# Nanobody designs against the ribosomal silencing factor RsfS

The target was RsfS, a ribosomal silencing factor from a Caldisericota bacterium.

Target sequence: MEKDYKKLVRIAARNLYNKQAENVFIYDVRNVSPFFDWVLVATGKNETHLRALLESLVEEMEKNFLSPHHIEGEEGKRWVVIDYKGFVVHIFLPEVRRYYEFDRIFEGMKKLRFVYRK

Starting nanobody: QVQLQESGGGLVQAGGSLRLSCKASGITDRINIMTWYRQAPGKERELVALIYSNGRALTVDSVKGRFTISRDNVQNTVYLEMNNLKPEDTAVYYCNALRYNSFRNYWGQGTQVTVSS

Predicted starting complex, target first:
């Protein structure tokens, strides 16, 4: 069964947003990656919040029959990367996101909009 | 102490090819993301490509279809295959290695790529 990664990445973004993640964006990378359609970035306020965001995200995506293909940085709680095959999620602490200037990597790329439903 | 060793730059005619390499040494921890940046004179440093530890990668639109990033996790080496080079690709190319747990980000000294028209 082929997965609708546009729908799934929006579900992921809404979950993070509803759990109070900051600066939640989805970047359209279909023109620049043979692996991913979307890059979802979000900020957790602190290590405890980042852990809670990760747990909530994984649980929500399991309800949509999508398990992580690969997770990096989980034990550090400062920058976690979750590869879901058709999209990748980055969750940062605020200082980490600023230090690496991660969002600048995607300057000029379109953002996919999402809206809260339910 | 992590050290990055870049190689493979040089002078090439437009339409030509180069293969850049970046070997990381002195690392006892796993490198999570390896990235190529480039900087032309008078311009800001810009991303070219990045690759995650699982081998999946992103490139910027301006080099899509021409540049390919790959990595060898056993050798802690990242490669940038550059094909159909254009004069606008002229820049110093920098390798970056990132370790999540330490926030430490390691840069090479750069390798010059010059593409003559």
């Amino acid at each position: 069964m082929e997965k609708d990664y546009k729908k799934l990445v929006r579900i992921a973004a809404r979950n993070l947003y509803n759990k109070q993640a900051e600066n939640v964006f989805i970047y359209d990378v279909r023109n620049v990656s043979p692996f991913f359609d979307w890059v979802l970035v979000a900020t957790g306020k602190n290590e405890t919040h980042l852990r809670a965001l990760l747990e909530s995200l994984v649980e929500e995506m399991e309800k949509n029959f999508l398990s992580p293909h690969h997770i990096e940085g989980e034990e550090g709680k400062r920058w976690v990367v979750i590869d879901y095959k058709g999209f990748v999620v980055h969750i940062f602490l605020p200082e980490v996101r600023r230090y690496y200037e991660f969002d600048r990597i995607f300057e000029g790329m379109k953002k996919l909009r999402f809206v809260y439903r339910k | 102490q992590v050290q990055l060793q870049e190689s493979g730059g040089g002078l090439v005619q437009a339409g030509g090819s180069l293969r850049l390499s970046c070997k990381a040494s002195g690392i006892t921890d796993r490198i999570n993301i390896m990235t190529w940046y480039r900087q032309a004179p008078g311009k800001e440093r810009e991303l070219v490509a990045l690759i995650y530890s699982n081998g999946r990668a992103l490139t910027v639109d301006s080099v899509k279809g021409r540049f390919t990033i790959s990595r060898d996790n056993v050798q802690n080496t990242v490669y940038l295959e550059m094909n159909n080079l254009k004069p606008e690709d002229t820049a110093v190319y920098y390798c970056n290695a990132l370790r999540y747990n330490s926030f430490r980000n390691y840069w090479g000294q750069g390798t010059q790529v010059t593409v003559s028209s």

The site spanned a strand surface bearing target Trp79, Val81, Asp83 and His90, loops around Phe35 and Glu72, and helical residues from Val96 to Phe106. Numbering is sequential along each chain, without an antibody numbering scheme, and residues belong to the nanobody unless marked as the target's.

All structures and binding outcomes were computed predictions, not measurements. Each design was built on and compared with the incumbent, the best design up to that point.

## 1. Arg56 and Leu98

The first design had glycine in place of Arg56 (CDR2) and arginine in place of Leu98 (CDR3). Arg56 had formed a salt bridge with target Asp83, packed against target Phe35, Phe36 and Lys85, and hydrogen-bonded to the target backbone. Leu98 had rested on target Trp79 and Tyr100.

With these changes, the binder was predicted to end up binding worse. No reliable pose emerged. Losing the salt bridge or putting a charge against aromatic rings could each have been responsible.

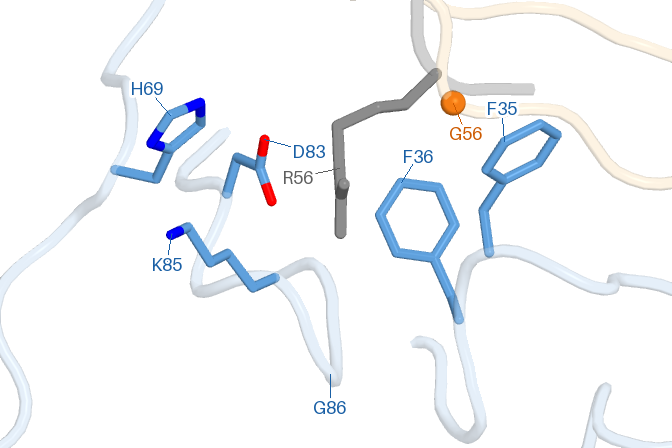
Glycine in place of Arg56 near target Phe35, Phe36, Asp83 and Lys85, with the old side chain gray, the new residue orange and the target blue. Here and below, any dashes link polar atoms that lie close in one sampled model; the text counts only contacts that most of the models share.

## 2. Asn54 and Phe103

Threonine was put in place of Asn54 (CDR2), and valine in place of Phe103 (CDR3). Asn54 had touched target His70 and hydrogen-bonded to target Asp83, while Phe103 had lain against target Arg78 and Val96.

Next to the incumbent, this variant was predicted to bind better, and both changes were kept. Thr54 retained only the His70 contact. Val103 packed against target Tyr99 and hydrogen-bonded to it through its own backbone. The smaller side chain may have let CDR3 settle against the helix, though neither change was tested alone.

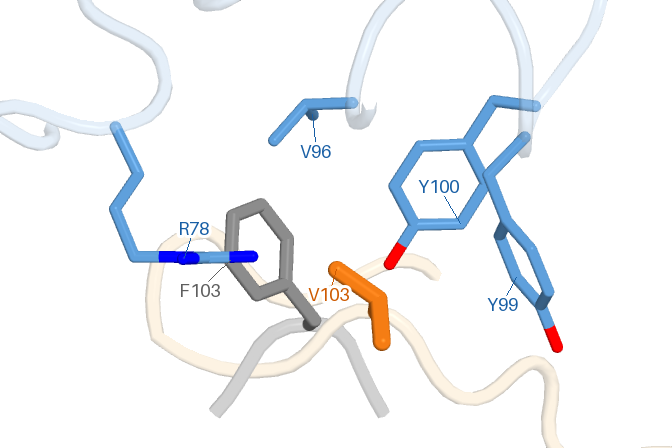
Valine in place of Phe103, with target Arg78, Val96, Tyr99 and Tyr100.

## 3. Leu58 and Leu98

This design carried alanine in place of Leu58 (CDR2) and valine in place of Leu98. The first leucine had contacted target Val29, Ser33 and Phe106, and the second target Trp79 and Tyr100.

Modelled binding suffered greatly. Ala58 reached only target Val32, while Val98 kept both aromatic partners. Shortening two side chains may have loosened the fit, but their shares could not be separated.

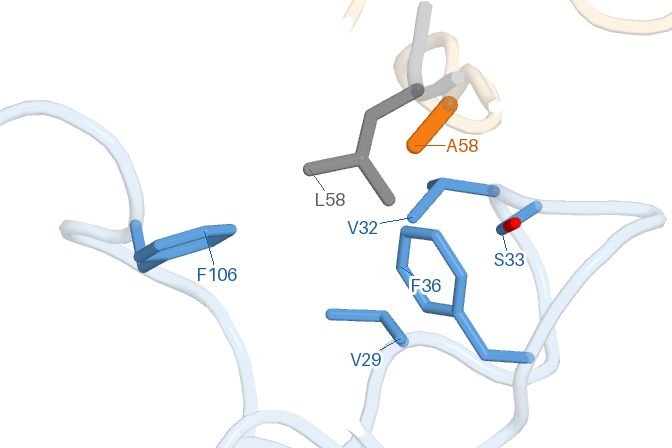
Alanine in place of Leu58, with target Val29, Val32, Ser33 and Phe106.

## 4. Ile33 and Asn105

The changes were methionine in place of Ile33 (CDR1), which had rested on target Trp79, and aspartate in place of Asn105 (CDR3), which had rested on target Tyr100.

The binder ended up with far better predicted binding and became the incumbent. Both positions kept their partners. Elsewhere, Asn32 gained a hydrogen bond to target Glu72 and Asn101 engaged target Gly73 and Gly76, although Ser102 lost a backbone hydrogen bond. Flexible methionine may have fitted the tryptophan ring more closely, but the gain belonged to the pair.

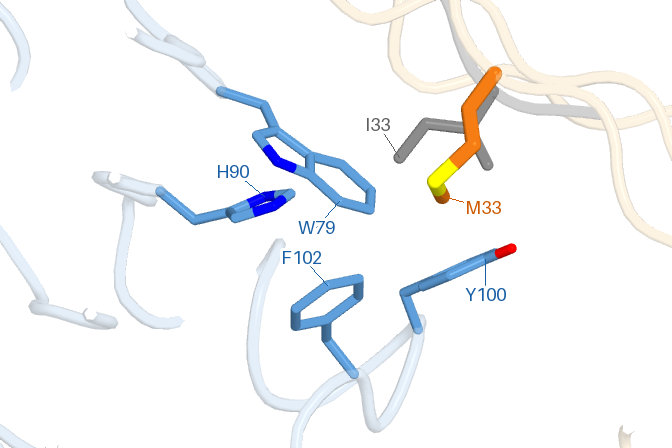
Methionine in place of Ile33, with target Trp79, His90, Tyr100 and Phe102.

## 5. Leu50 and Gly55

Two CDR2 changes followed: tyrosine in place of Leu50 and alanine in place of Gly55. The old residues had only grazed target Ile105 and Phe35, respectively.

Beside the incumbent, the variant was expected to bind about equally well, and it was not adopted. Tyr50 packed against target Phe102 and Ile105, Ala55 stayed peripheral, and Thr54 gained a hydrogen bond to target Asp83. There was apparently room for a ring at position 50, but the added contacts brought no net benefit.

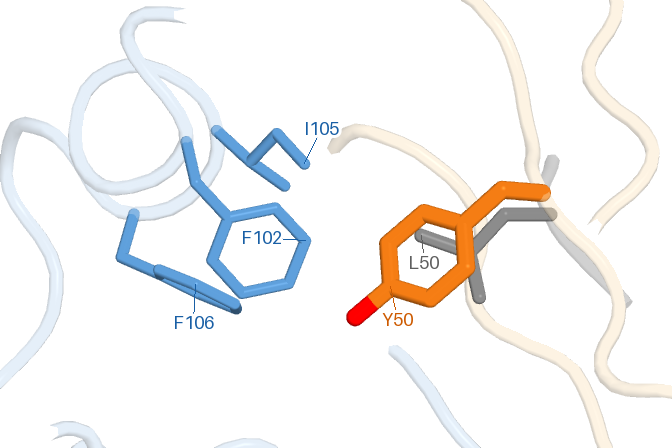
Tyrosine in place of Leu50, with target Phe102, Ile105 and Phe106.

## 6. Ser53 and Thr59

Asparagine stood in place of Ser53, and valine in place of Thr59, both in CDR2. Ser53 had hydrogen-bonded to target Glu72, and Thr59 had shared a backbone hydrogen bond with target Val32.

Predicted binding deteriorated sharply. Both bonds survived, but Arg30 moved its salt bridge from target Glu72 to Glu75, and Asn101 left target Gly73 and Gly76. The larger asparagine may have disturbed that loop, although the missing threonine hydroxyl could also have mattered.

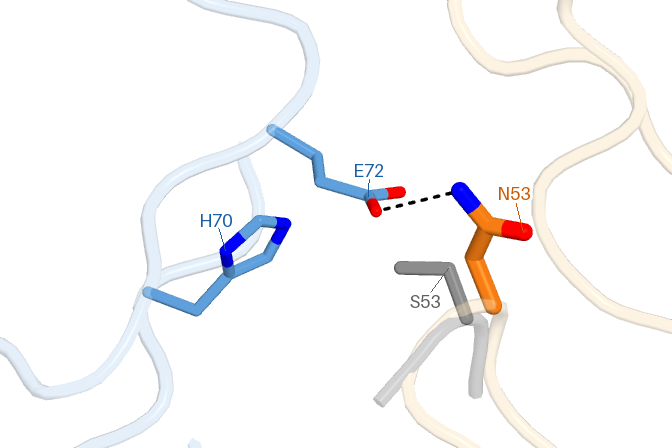
Asparagine in place of Ser53, with target His70 and Glu72.

## 7. Asn32 and Leu98

This design had threonine in place of Asn32 (CDR1), a hydrogen-bond partner of target Glu72, and proline in place of Leu98, which had contacted target Trp79 and Tyr100.

In the model, the binder ended up binding far worse. Thr32 touched Glu72 without the bond, and Pro98 kept both contacts. Backbone bonds to Glu72 appeared, but Arg30 lost its salt bridge there and framework Glu44 approached the like-charged target Glu101. Proline may also have strained the base of CDR3.

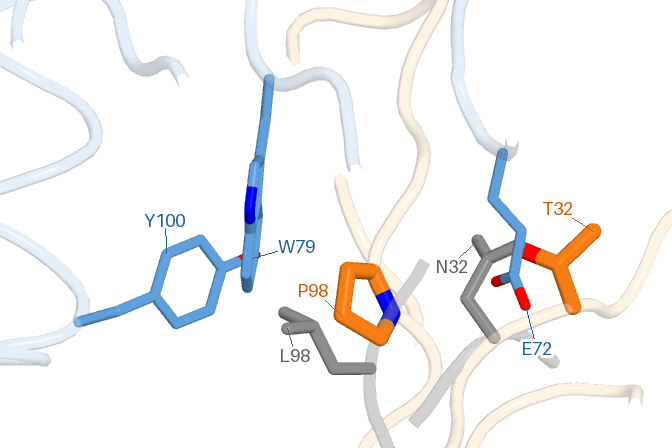
Proline in place of Leu98 and threonine in place of Asn32, with target Glu72, Trp79 and Tyr100.

## 8. Tyr52 and Thr59

Leucine was put in place of Tyr52 (CDR2), and isoleucine in place of Thr59. Tyr52 had packed among target Phe36, Val81, Val88 and His90 and hydrogen-bonded to that histidine. Thr59 had paired with the backbone of target Val32.

Against the incumbent, the variant was predicted to bind far worse. It could not be placed reliably on the target. Leucine offers neither a ring nor a hydroxyl, a plausible cause, though both designs replacing Thr59 fared badly.

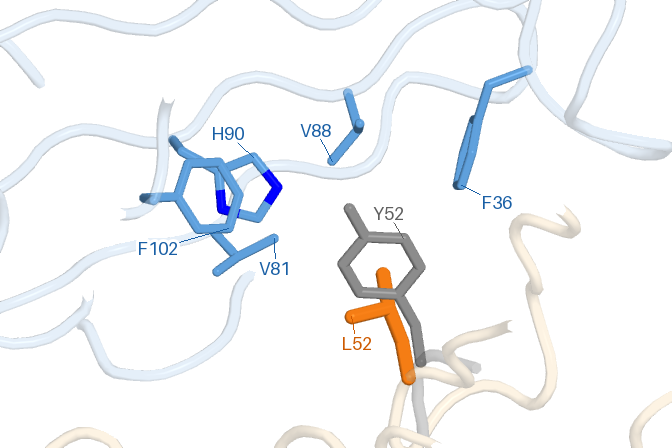
Leucine in place of Tyr52, with target Phe36, Val81, Val88 and His90.

## 9. Ala57

The only change was isoleucine in place of Ala57 (CDR2), which had touched target Phe35 and hydrogen-bonded through its backbone to target Ser33.

Computed binding suffered heavily. Ile57 kept both contacts and added target Pro34, but neighboring Arg56 lost its packing against target Asp83 and its bond to the backbone of target Lys85. The branched side chain probably crowded the loop and displaced the arginine.

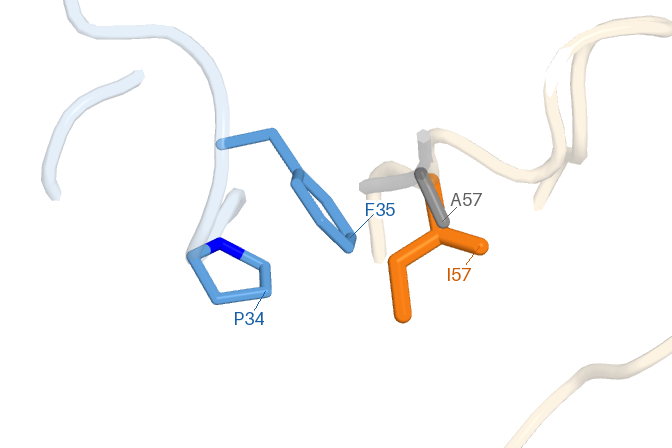
Isoleucine in place of Ala57, with target Pro34 and Phe35.

## 10. Leu58

Threonine was tried in place of Leu58, which had lain against target Val29, Ser33 and Phe106.

The binder was predicted to bind about as well as before, so the incumbent stayed. Thr58 traded that packing for a hydrogen bond to the backbone of target Val32. The bond may have offset the lost hydrophobic contact, something the side chain of alanine in design 3 could not do.

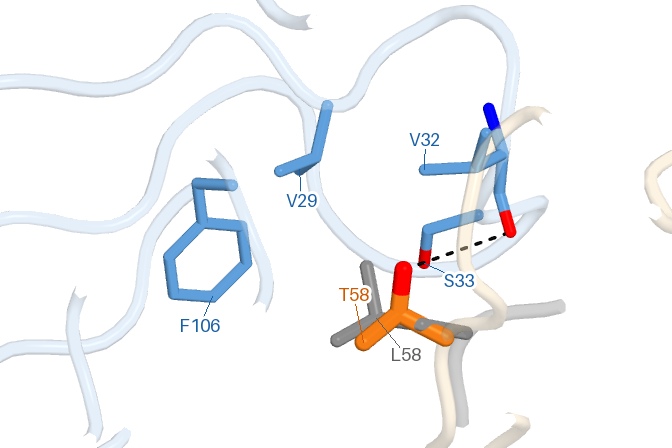
Threonine in place of Leu58, with target Val29, Val32, Ser33 and Phe106.

## 11. Thr28 and Gly55

This design had isoleucine in place of Thr28 (CDR1), which had no persistent target contact, and glutamate in place of Gly55, which had brushed target Phe35.

Compared with the incumbent, it was expected to bind better, and both changes were carried forward. Neither residue gained a partner, so direct contacts did not explain the result. Hydrogen bonds from Thr54 to target Asp83 and from Thr59 to target Val32 appeared, while Arg30 and Leu58 lost contacts, suggesting an indirect effect on loop shape.

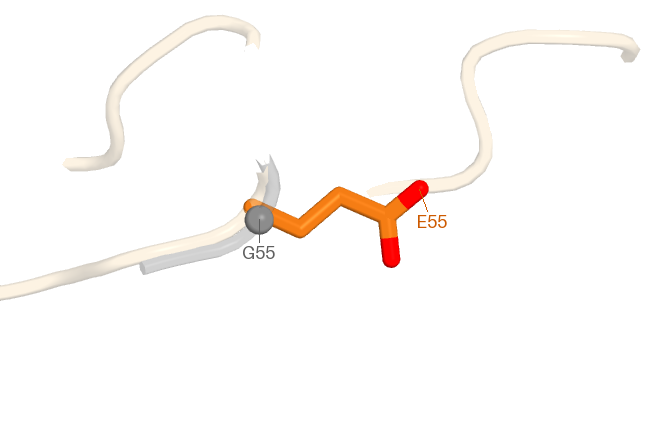
Glutamate in place of Gly55, with no target residue near enough to be drawn.

## 12. Arg56

Leucine was put in place of Arg56, the residue that had bridged to target Asp83 and contacted target Phe35, Phe36 and Lys85.

Predicted binding fell steeply. Leu56 touched target Phe36 and Asp83 but supplied no salt bridge or side-chain hydrogen bonds. This isolated change suggested that hydrophobic bulk could not substitute for arginine's charge and reach.

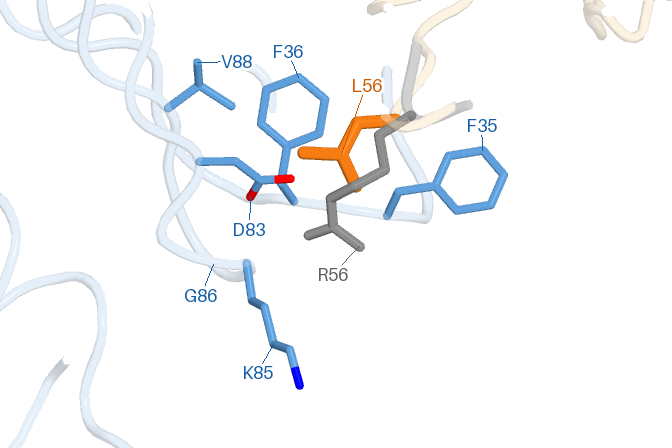
Leucine in place of Arg56, with target Phe35, Phe36, Asp83 and Lys85.

## 13. Ser53

This design had aspartate in place of Ser53, which had hydrogen-bonded to target Glu72.

The binder ended up with worse modelled binding. Asp53 set a negative charge beside Glu72, and Thr54 lost its bond to target Asp83. Repulsion was the likely cause; together with design 6, the result suggested a preference for a small, neutral hydrogen-bond donor.

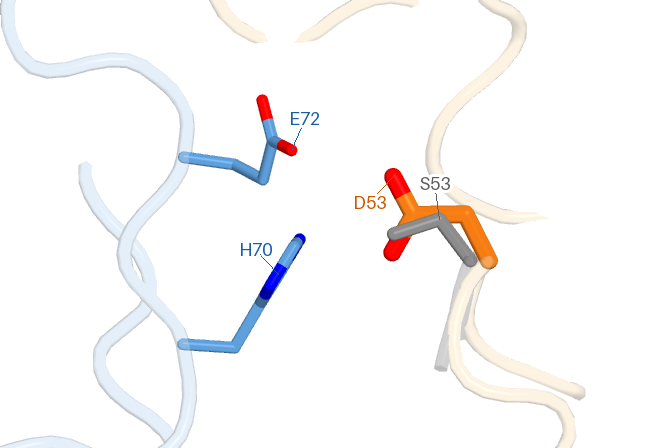
Aspartate in place of Ser53, with target His70 and Glu72.

## 14. Arg56 and Asn101

Glycine in place of Arg56, the partner of target Asp83, was combined with leucine in place of Asn101 (CDR3). Asn101 had touched target Gly73 and Gly76 and hydrogen-bonded to the latter's backbone.

Next to the incumbent, the variant was predicted to bind worse. Gly56 only skimmed target Phe35 and Phe36, and Leu101 touched target Glu75 instead of the glycines. Both changes removed polar bonds, and either could have contributed.

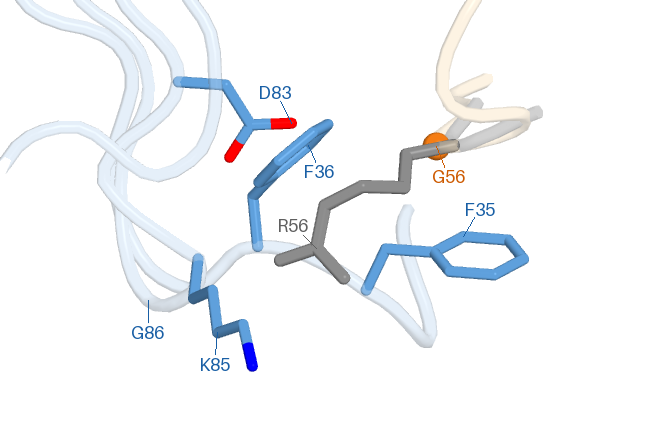
Glycine in place of Arg56, with target Phe35, Phe36, Asp83 and Lys85.

## 15. Arg56

Proline was tried in place of Arg56, which had lain between the target's Phe35 loop and Asp83.

Computed binding suffered severely, and no dependable pose was found. Proline could not form the salt bridge and may also have distorted the CDR2 backbone.

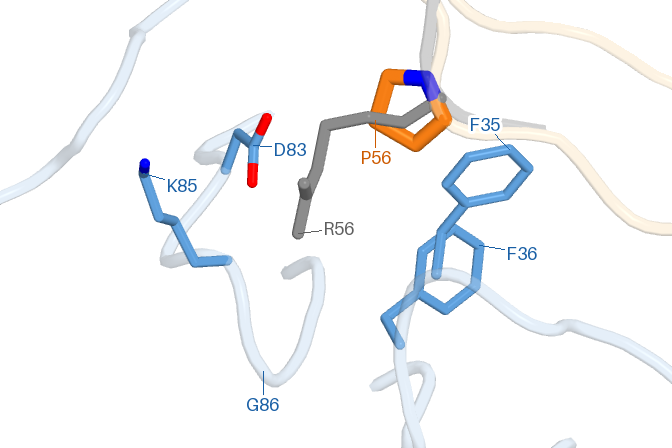
Proline in place of Arg56, with target Phe35, Phe36, Asp83 and Lys85.

## 16. Leu50 and Arg56

The changes were methionine in place of Leu50, which had lightly touched target Phe102 and Ile105, and tyrosine in place of Arg56, which had paired with target Asp83.

The binder was predicted to end up binding far worse. It adopted a different pose, with Met50 on target Ile105 and Tyr56 against target Val32 and Met109. Loss of the arginine anchor probably allowed the shift.

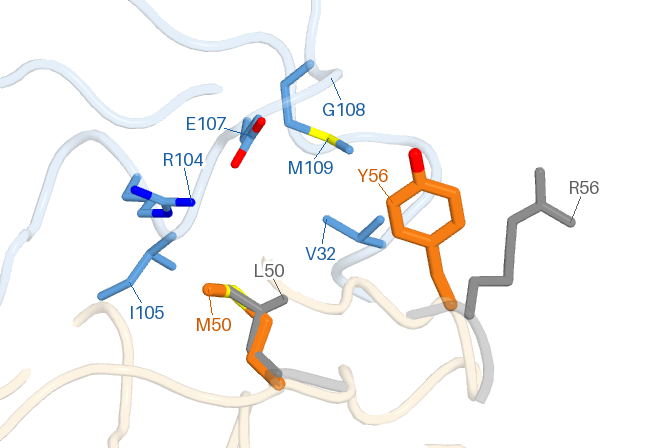
Tyrosine in place of Arg56 and methionine in place of Leu50, with the old binder overlaid on the new pose near target Val32, Ile105 and Met109.

## 17. Tyr100

This design had phenylalanine in place of the binder's Tyr100 (CDR3), which had packed against target Glu72, Gly73, Trp79 and Val81.

Relative to the incumbent, the variant was expected to bind better, and the change was kept. Phe100 retained all but the Gly73 contact. Asn101 gained a hydrogen bond to the backbone of target Glu75, and Asp105 one to target Tyr100, while Tyr52 and Arg56 lost some contacts. The hydroxyl had no hydrogen bond to the target in the incumbent, so removing it may have eased burial of the ring.

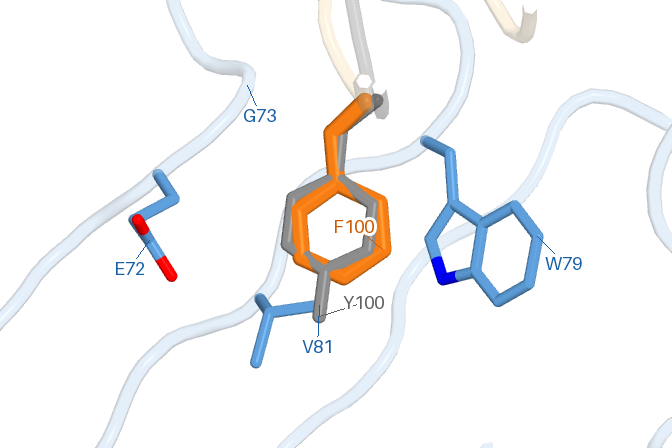
Phenylalanine in place of the binder's Tyr100, with target Glu72, Gly73, Trp79 and Val81.

## What the predictions favored

Design 17 was the best overall, with a confidently modelled interface and far better predicted binding than the start. It carried Ile28, Met33, Thr54, Glu55, Phe100, Val103 and Asp105.

Final sequence: QVQLQESGGGLVQAGGSLRLSCKASGIIDRINMMTWYRQAPGKERELVALIYSTERALTVDSVKGRFTISRDNVQNTVYLEMNNLKPEDTAVYYCNALRFNSVRDYWGQGTQVTVSS

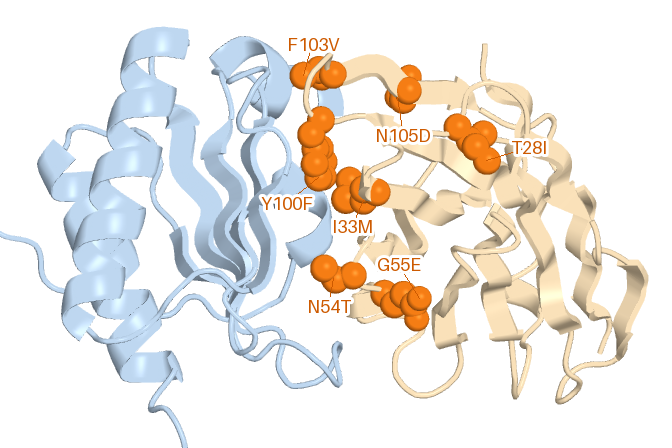
The final complex, with the target pale blue, the binder pale orange and side chains that differ from the start as orange spheres.

The predictions favored a CDR2 anchored by Arg56 against target Asp83 and Phe35, since every design replacing it lost ground. They supported small residues on either side of this anchor: alanine at 57 and a hydrogen-bonding serine at 53. Tyr52 against target His90 and Thr59 along target Val32 also appeared worth keeping, though they were changed only in pairs.

Around target Trp79, the favored arrangement was hydrophobic, comprising Met33, Leu98, Phe100 and Val103. Polar Asn32 and Asn101 bonded to the target's Glu72 loop, and Asp105 to target Tyr100. Position 50 accepted a ring, and position 58 either leucine or threonine.

The predictions argued against losing the arginine, adding bulk at 57, placing a negative charge beside target Glu72 and, less certainly, replacing Leu98.